# Fitting a nanobody to an AbiEi antitoxin domain

The target was an AbiEi antitoxin C-terminal domain-containing protein from Arthrobacter globiformis: MSRIPMPPQLPNGSFLVDDAARLGLSVKQLTRDGIFAPSRGIRVPLHSTGSVADNVRAYSRLDPTCVLTHSTSARIFCICLPGWMDRDWRIHMARPADGCKPRRRNVVGHQLSFKPGEVVMFDGVRLTSPARTWLDLAALLSIDELVAAGDSIVVEHGEDFPVPRQALAAIADLKGIVGRHPGIPACAGSGRRGSPWT

The starting binder was a nanobody: QVQLVESGGGLVQAGGSLRLSCAASGRTFSILLMGWFRQAPGKERDIVAAIKWSGGSTYYADSVKGRFTISRDNAKNTVYLQMNSLKPEDTAVYYCNALVRDRSDYTPYFSWGQGTQVTVSS

The site was largely helical. Its middle offered the hydrophobic Trp134, Leu135 and Ile143, with the charged Arg132, Asp136 and Asp144 nearby. Leu112 and Ser113 formed one flank, and helical residues from Gln166 to Ile177 another. Numbering runs sequentially along each chain, without an antibody scheme.

All structures and binding outcomes here were computed, and none was checked by experiment. In each round, a script mutated the best design so far, called the reference.

## CDR2 and the loops beside it

Round 1 made S57N in the binder's CDR2, where serine had only grazed the target's Ser142 and Ile143. The variant was predicted to bind more tightly and became the reference. Asn57 rested against Ser142 and hydrogen-bonded to the Ile143 backbone, although the binder's Tyr59 lost contact with target Ile177. The longer amide probably reached a partner that serine could not.

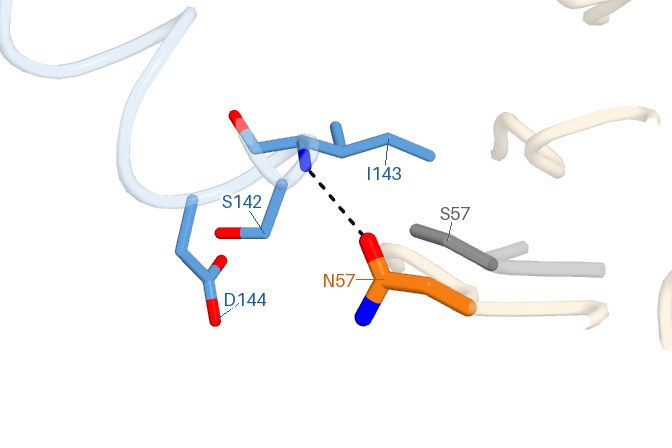
S57N beside Ser142, Ile143 and Asp144, with the old side chain in gray, the new one in orange and target residues in blue. Throughout, dashed lines are the polar contacts of just the one model drawn; the description keeps to bonds found in a majority of the models.

Round 2 combined S30I, N57S and R101L. Ser30 had no lasting target contact, Asn57 held its new hydrogen bond, and Arg101 brushed target Ala139. The modelled interaction became far weaker, with no reliable pose. Losing the hydrogen bond may have contributed, but the three effects could not be separated.

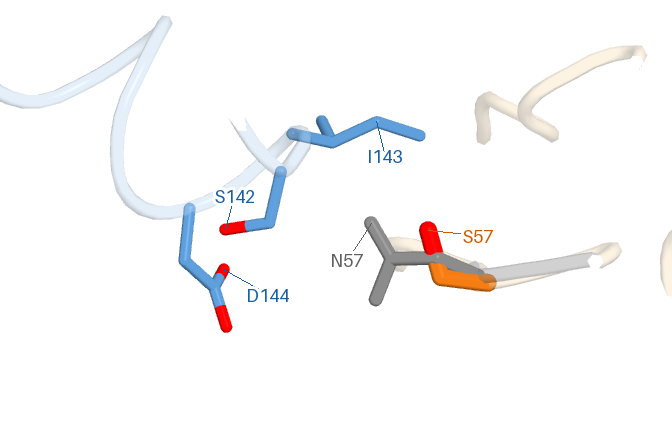
N57S, overlaid on the reference pose, near target Ser142, Ile143 and Asp144.

## CDR3 and the surface around target Leu135

In round 3, Y106F and F110K changed two aromatics: Tyr106 had leaned on the target's Leu112, and Phe110 on Trp134 and Leu135. The pair was predicted to destabilize the complex severely, and the binder could not be placed with confidence. A charged lysine on a hydrophobic patch was a plausible cause, though the missing tyrosine hydroxyl could also have mattered.

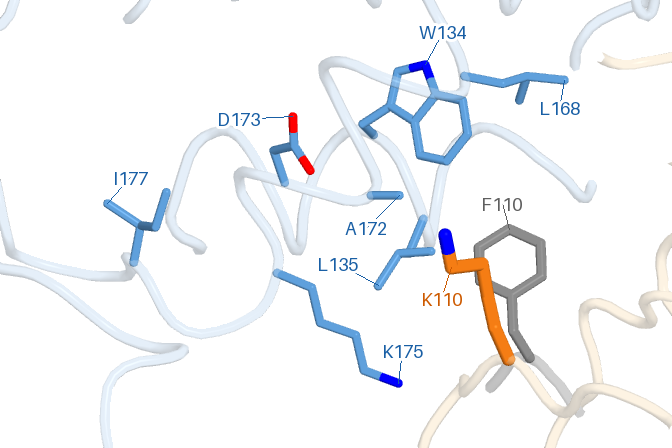
F110K with target residues including Trp134, Leu135 and Asp173.

Round 4 tried P108K alone, replacing a proline that sat against target Arg132 and Leu135. This design was predicted to bind more weakly. Lys108 formed a salt bridge with target Asp136 but also brought its positive charge close to Arg132. Repulsion and the loss of proline's packing probably outweighed the new ion pair.

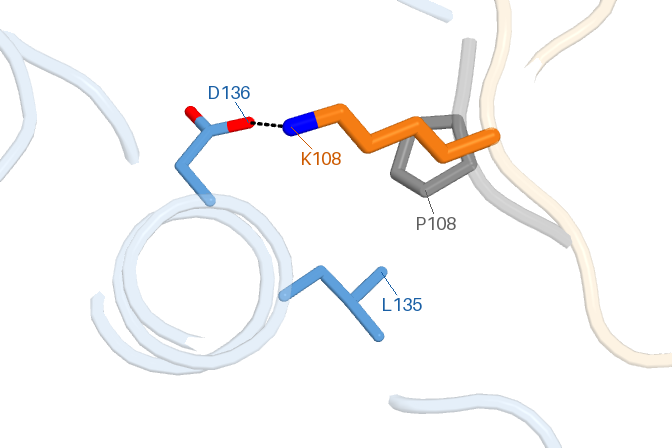
P108K near target Leu135 and Asp136, with the old binder overlaid on the new pose.

Round 5 paired Y59S with F110R. Tyr59 had touched target Ile143, while Phe110 had covered Trp134 and Leu135. The modelled interaction got weaker. In a shifted pose, Ser59 met Ile143 and hydrogen-bonded to the Ile177 backbone, and the binder's Arg110 and Arg101 formed salt bridges with target Asp173 and Asp136, respectively. However, binder positions 99 and 110 both left Leu135, suggesting that the polar gains did not repay the lost hydrophobic packing.

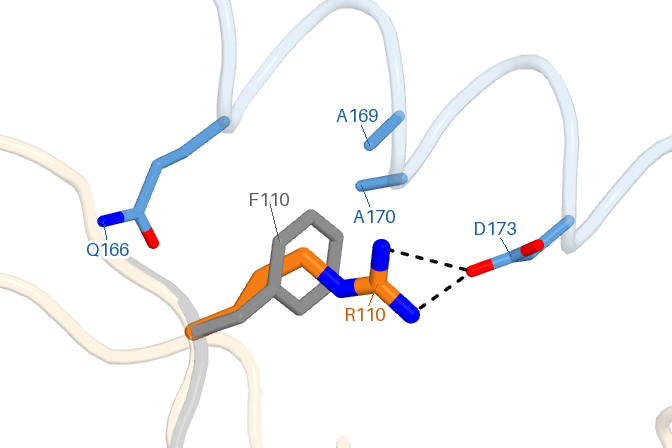
F110R near target Gln166, Ala170 and Asp173, with the old binder overlaid on the new pose.

D105G, Y106L and P108A came together in round 6. On the target, Asp105 had contacted Ser113, Tyr106 had met Leu112, and Pro108 had lain against Arg132 and Leu135. Much weaker binding was predicted, and no convincing pose emerged. Adding a glycine while removing a proline may have left CDR3 too flexible.

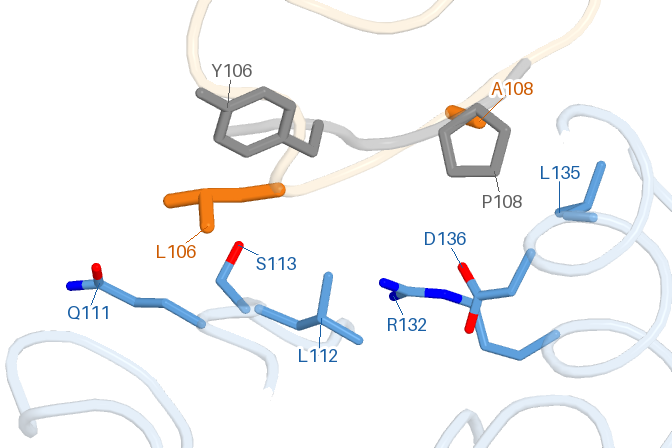
Y106L and P108A with target residues including Leu112, Arg132 and Leu135.

## Binder position 52 and the target backbone

Round 7 introduced K52I. Lys52 had hydrogen-bonded to the backbone of target Ala138 and Leu141, at the end of a helix, while lying against Ile143. This single mutation was predicted to destabilize the complex greatly, leaving no dependable pose. Helix ends expose carbonyl oxygens that suit lysine's ammonium group, and isoleucine's inability to bond with them was the likely problem.

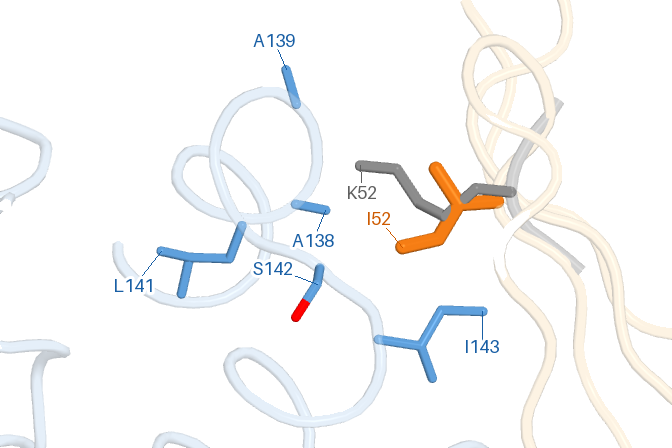
K52I, overlaid on the reference pose, near target Ala138, Leu141 and Ile143.

Round 8 used K52F and P108Y, placing rings at that same lysine and at the proline beside target Arg132 and Leu135. The modelled interaction weakened sharply, and the binder's position became uncertain. Phenylalanine could not supply lysine's hydrogen bonds, and tyrosine may have been too bulky for proline's place.

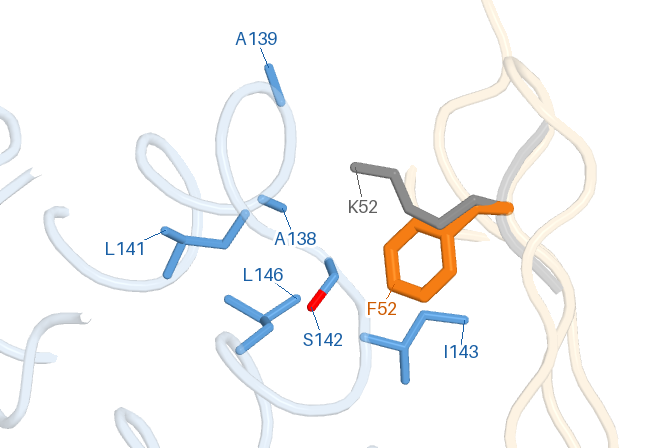
K52F, overlaid on the reference pose, near target Ala138, Leu141 and Ile143.

## CDR3 packing and the CDR2 hydrogen bonds

Round 9 made D105G, T107P and P108A. Asp105 had rested on target Ser113, Thr107 had skimmed Ser113 and Arg132, and Pro108 had contacted Arg132 and Leu135. The variant was predicted to bind more weakly. Pro107 and Ala108 both reached Leu135, and binder Ser104 gained a backbone hydrogen bond to Ser113, but binder Leu99 lost its hold on Leu135. The rearranged loop apparently fitted less well overall.

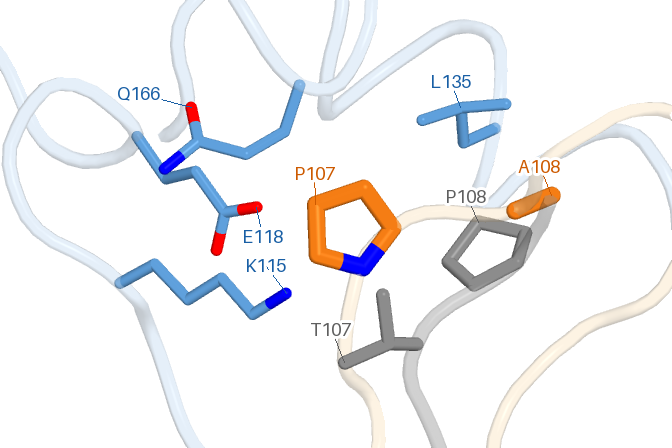
T107P and P108A near target Lys115, Leu135 and Gln166, with the old binder overlaid on the new pose.

In round 10, L99M replaced a leucine that lay against target Leu135. Predicted binding was essentially unchanged, so the reference stayed. The pose shifted, and Met99 touched Trp134 and Ala138 as well as Leu135. The wider contact brought no evident benefit, perhaps because a flexible methionine costs more to hold still.

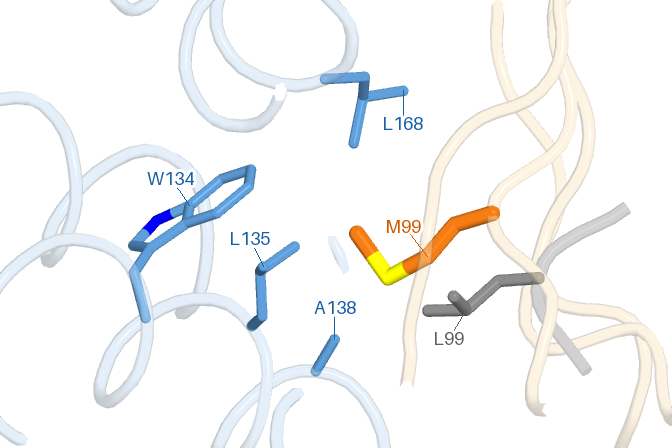
L99M among target Trp134, Leu135, Ala138 and Leu168.

Round 11 combined N57S, R101L and T107G. Asn57 had bonded to the target's Ile143 backbone, whereas Arg101 had only skimmed Ala139, and Thr107 Ser113 and Arg132. Together they were predicted to destabilize the complex. None of the new residues made firm contact. Binder Tyr106 gained packing against Ser113, but Leu99 parted from Leu135 and Pro108 from Arg132. These losses and the missing hydrogen bond probably added up.

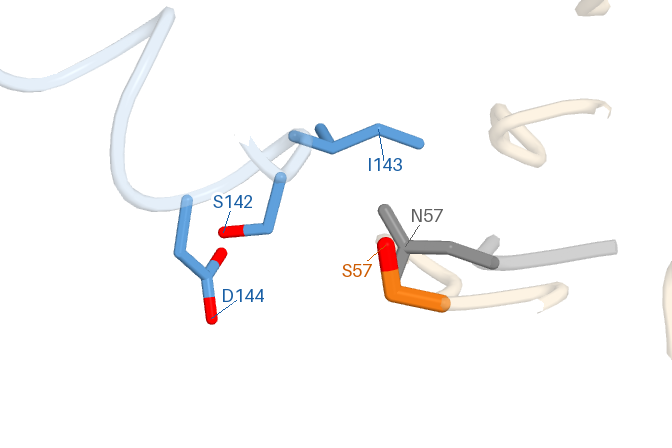
N57S beside target Ser142, Ile143 and Asp144.

Round 12 tested K52V on the lysine that bonded to the backbone of target Ala138 and Leu141. The modelled interaction became far weaker, with no trustworthy pose. Valine, like isoleucine, has no side-chain hydrogen-bond donor, which again pointed to lysine's charged tip as the important feature.

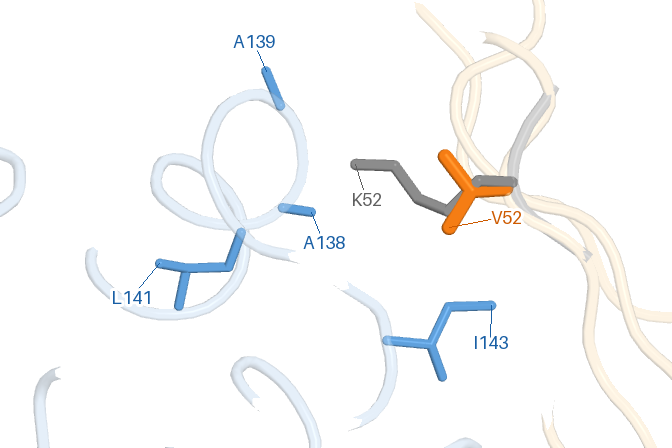
K52V, overlaid on the reference pose, near target Ala138, Leu141 and Ile143.

## Around target Ile143 and the edge of the site

Round 13 brought L33V, L99F and R101K. Leu33 in CDR1 had lightly touched target Leu146, Leu99 had sat on Leu135, and Arg101 had grazed Ala139. The design was predicted to bind far more weakly. Crowding by the rigid Phe99 ring was one possibility, but there was no reliable pose whose contacts could explain the result.

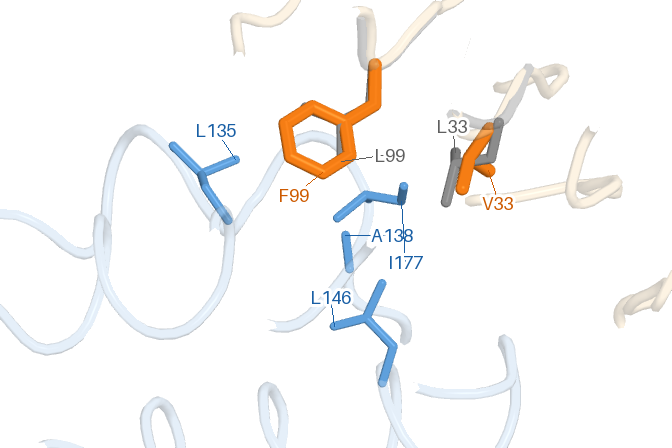
L99F and L33V, overlaid on the reference pose, near target Leu135, Ala138, Leu146 and Ile177.

Round 14 applied L33I and R101W to two of those residues, with their faint contacts to target Leu146 and Ala139. The pair was predicted to stabilize the complex, and this design became the reference. Ile33 settled against target Ile143 and Trp101 against Leu112. Binder Tyr106 gained contact with target Ala97 and a backbone-to-backbone hydrogen bond with Ser113, while Thr107 bonded to Arg132. Firmer packing probably helped, though neither mutation was tested alone.

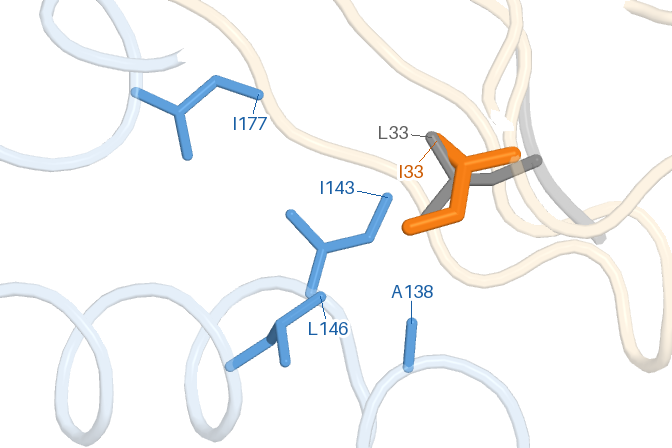
L33I among target Ala138, Ile143, Leu146 and Ile177.

Round 15 made I33L, Y59R and W101R. In the new reference, Ile33 had touched target Ile143, Tyr59 had met Ile143 and hydrogen-bonded to His181, and Trp101 had covered Leu112. The modelled interaction got much stronger, making this the reference. Arg59 lay along Ile143 and Ile177 and formed a salt bridge with target Asp144. Leu33 contacted Ile143 and Leu174, while Arg101 again only brushed Ala139.

Because two of these mutations undid round 14, the design differed from the round 1 reference by Y59R alone, which tied its advantage over that design to arginine. Its long aliphatic stem and charged tip likely suited a hydrophobic patch bordered by an acid.

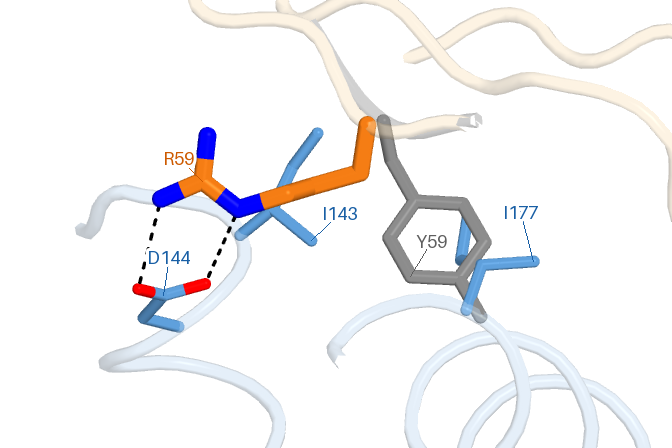
Y59R near target Ile143, Asp144 and Ile177, with the old binder overlaid on the new pose.

## The interface as a whole

The best design came from round 15. It carried just S57N and Y59R, both in CDR2, and was predicted to bind far more tightly than the starting nanobody.

Its sequence was: QVQLVESGGGLVQAGGSLRLSCAASGRTFSILLMGWFRQAPGKERDIVAAIKWSGGNTRYADSVKGRFTISRDNAKNTVYLQMNSLKPEDTAVYYCNALVRDRSDYTPYFSWGQGTQVTVSS

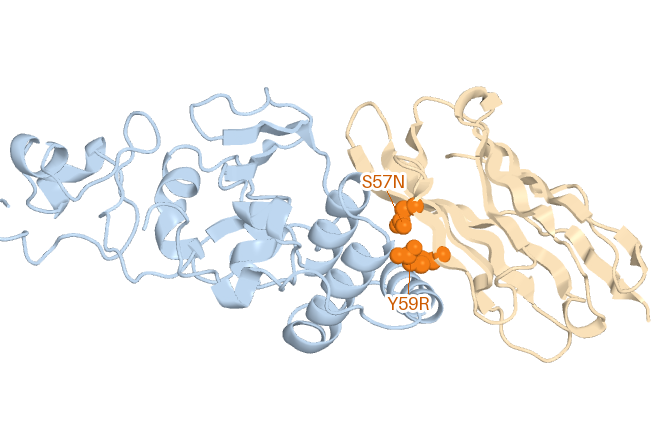
The final complex, with the target in pale blue, the binder in pale orange and the S57N and Y59R side chains as orange spheres.

The predictions favored a CDR2 that surrounded target Ile143 with well-placed polar groups: Lys52 bonding to the Ala138 and Leu141 backbone, Asn57 to the Ile143 backbone, and Arg59 pairing with Asp144. They also favored hydrophobic cover for target Leu135, supplied by the binder's Leu99, Pro108 and Phe110, with methionine tolerated at 99. Leu32 and Leu33 in CDR1 and the framework's Phe37 and Ile47 added packing, while Asp105 and Tyr106 held the target's Ser113 and Leu112.

The clearest things to avoid, by these predictions, were hydrophobic replacements for Lys52 and a lysine at 108, next to target Arg132. Positive charges at 110 and glycines in CDR3 also looked unfavorable, though they appeared only alongside other mutations. New salt bridges went with stronger predicted binding only when the surrounding hydrophobic packing was kept.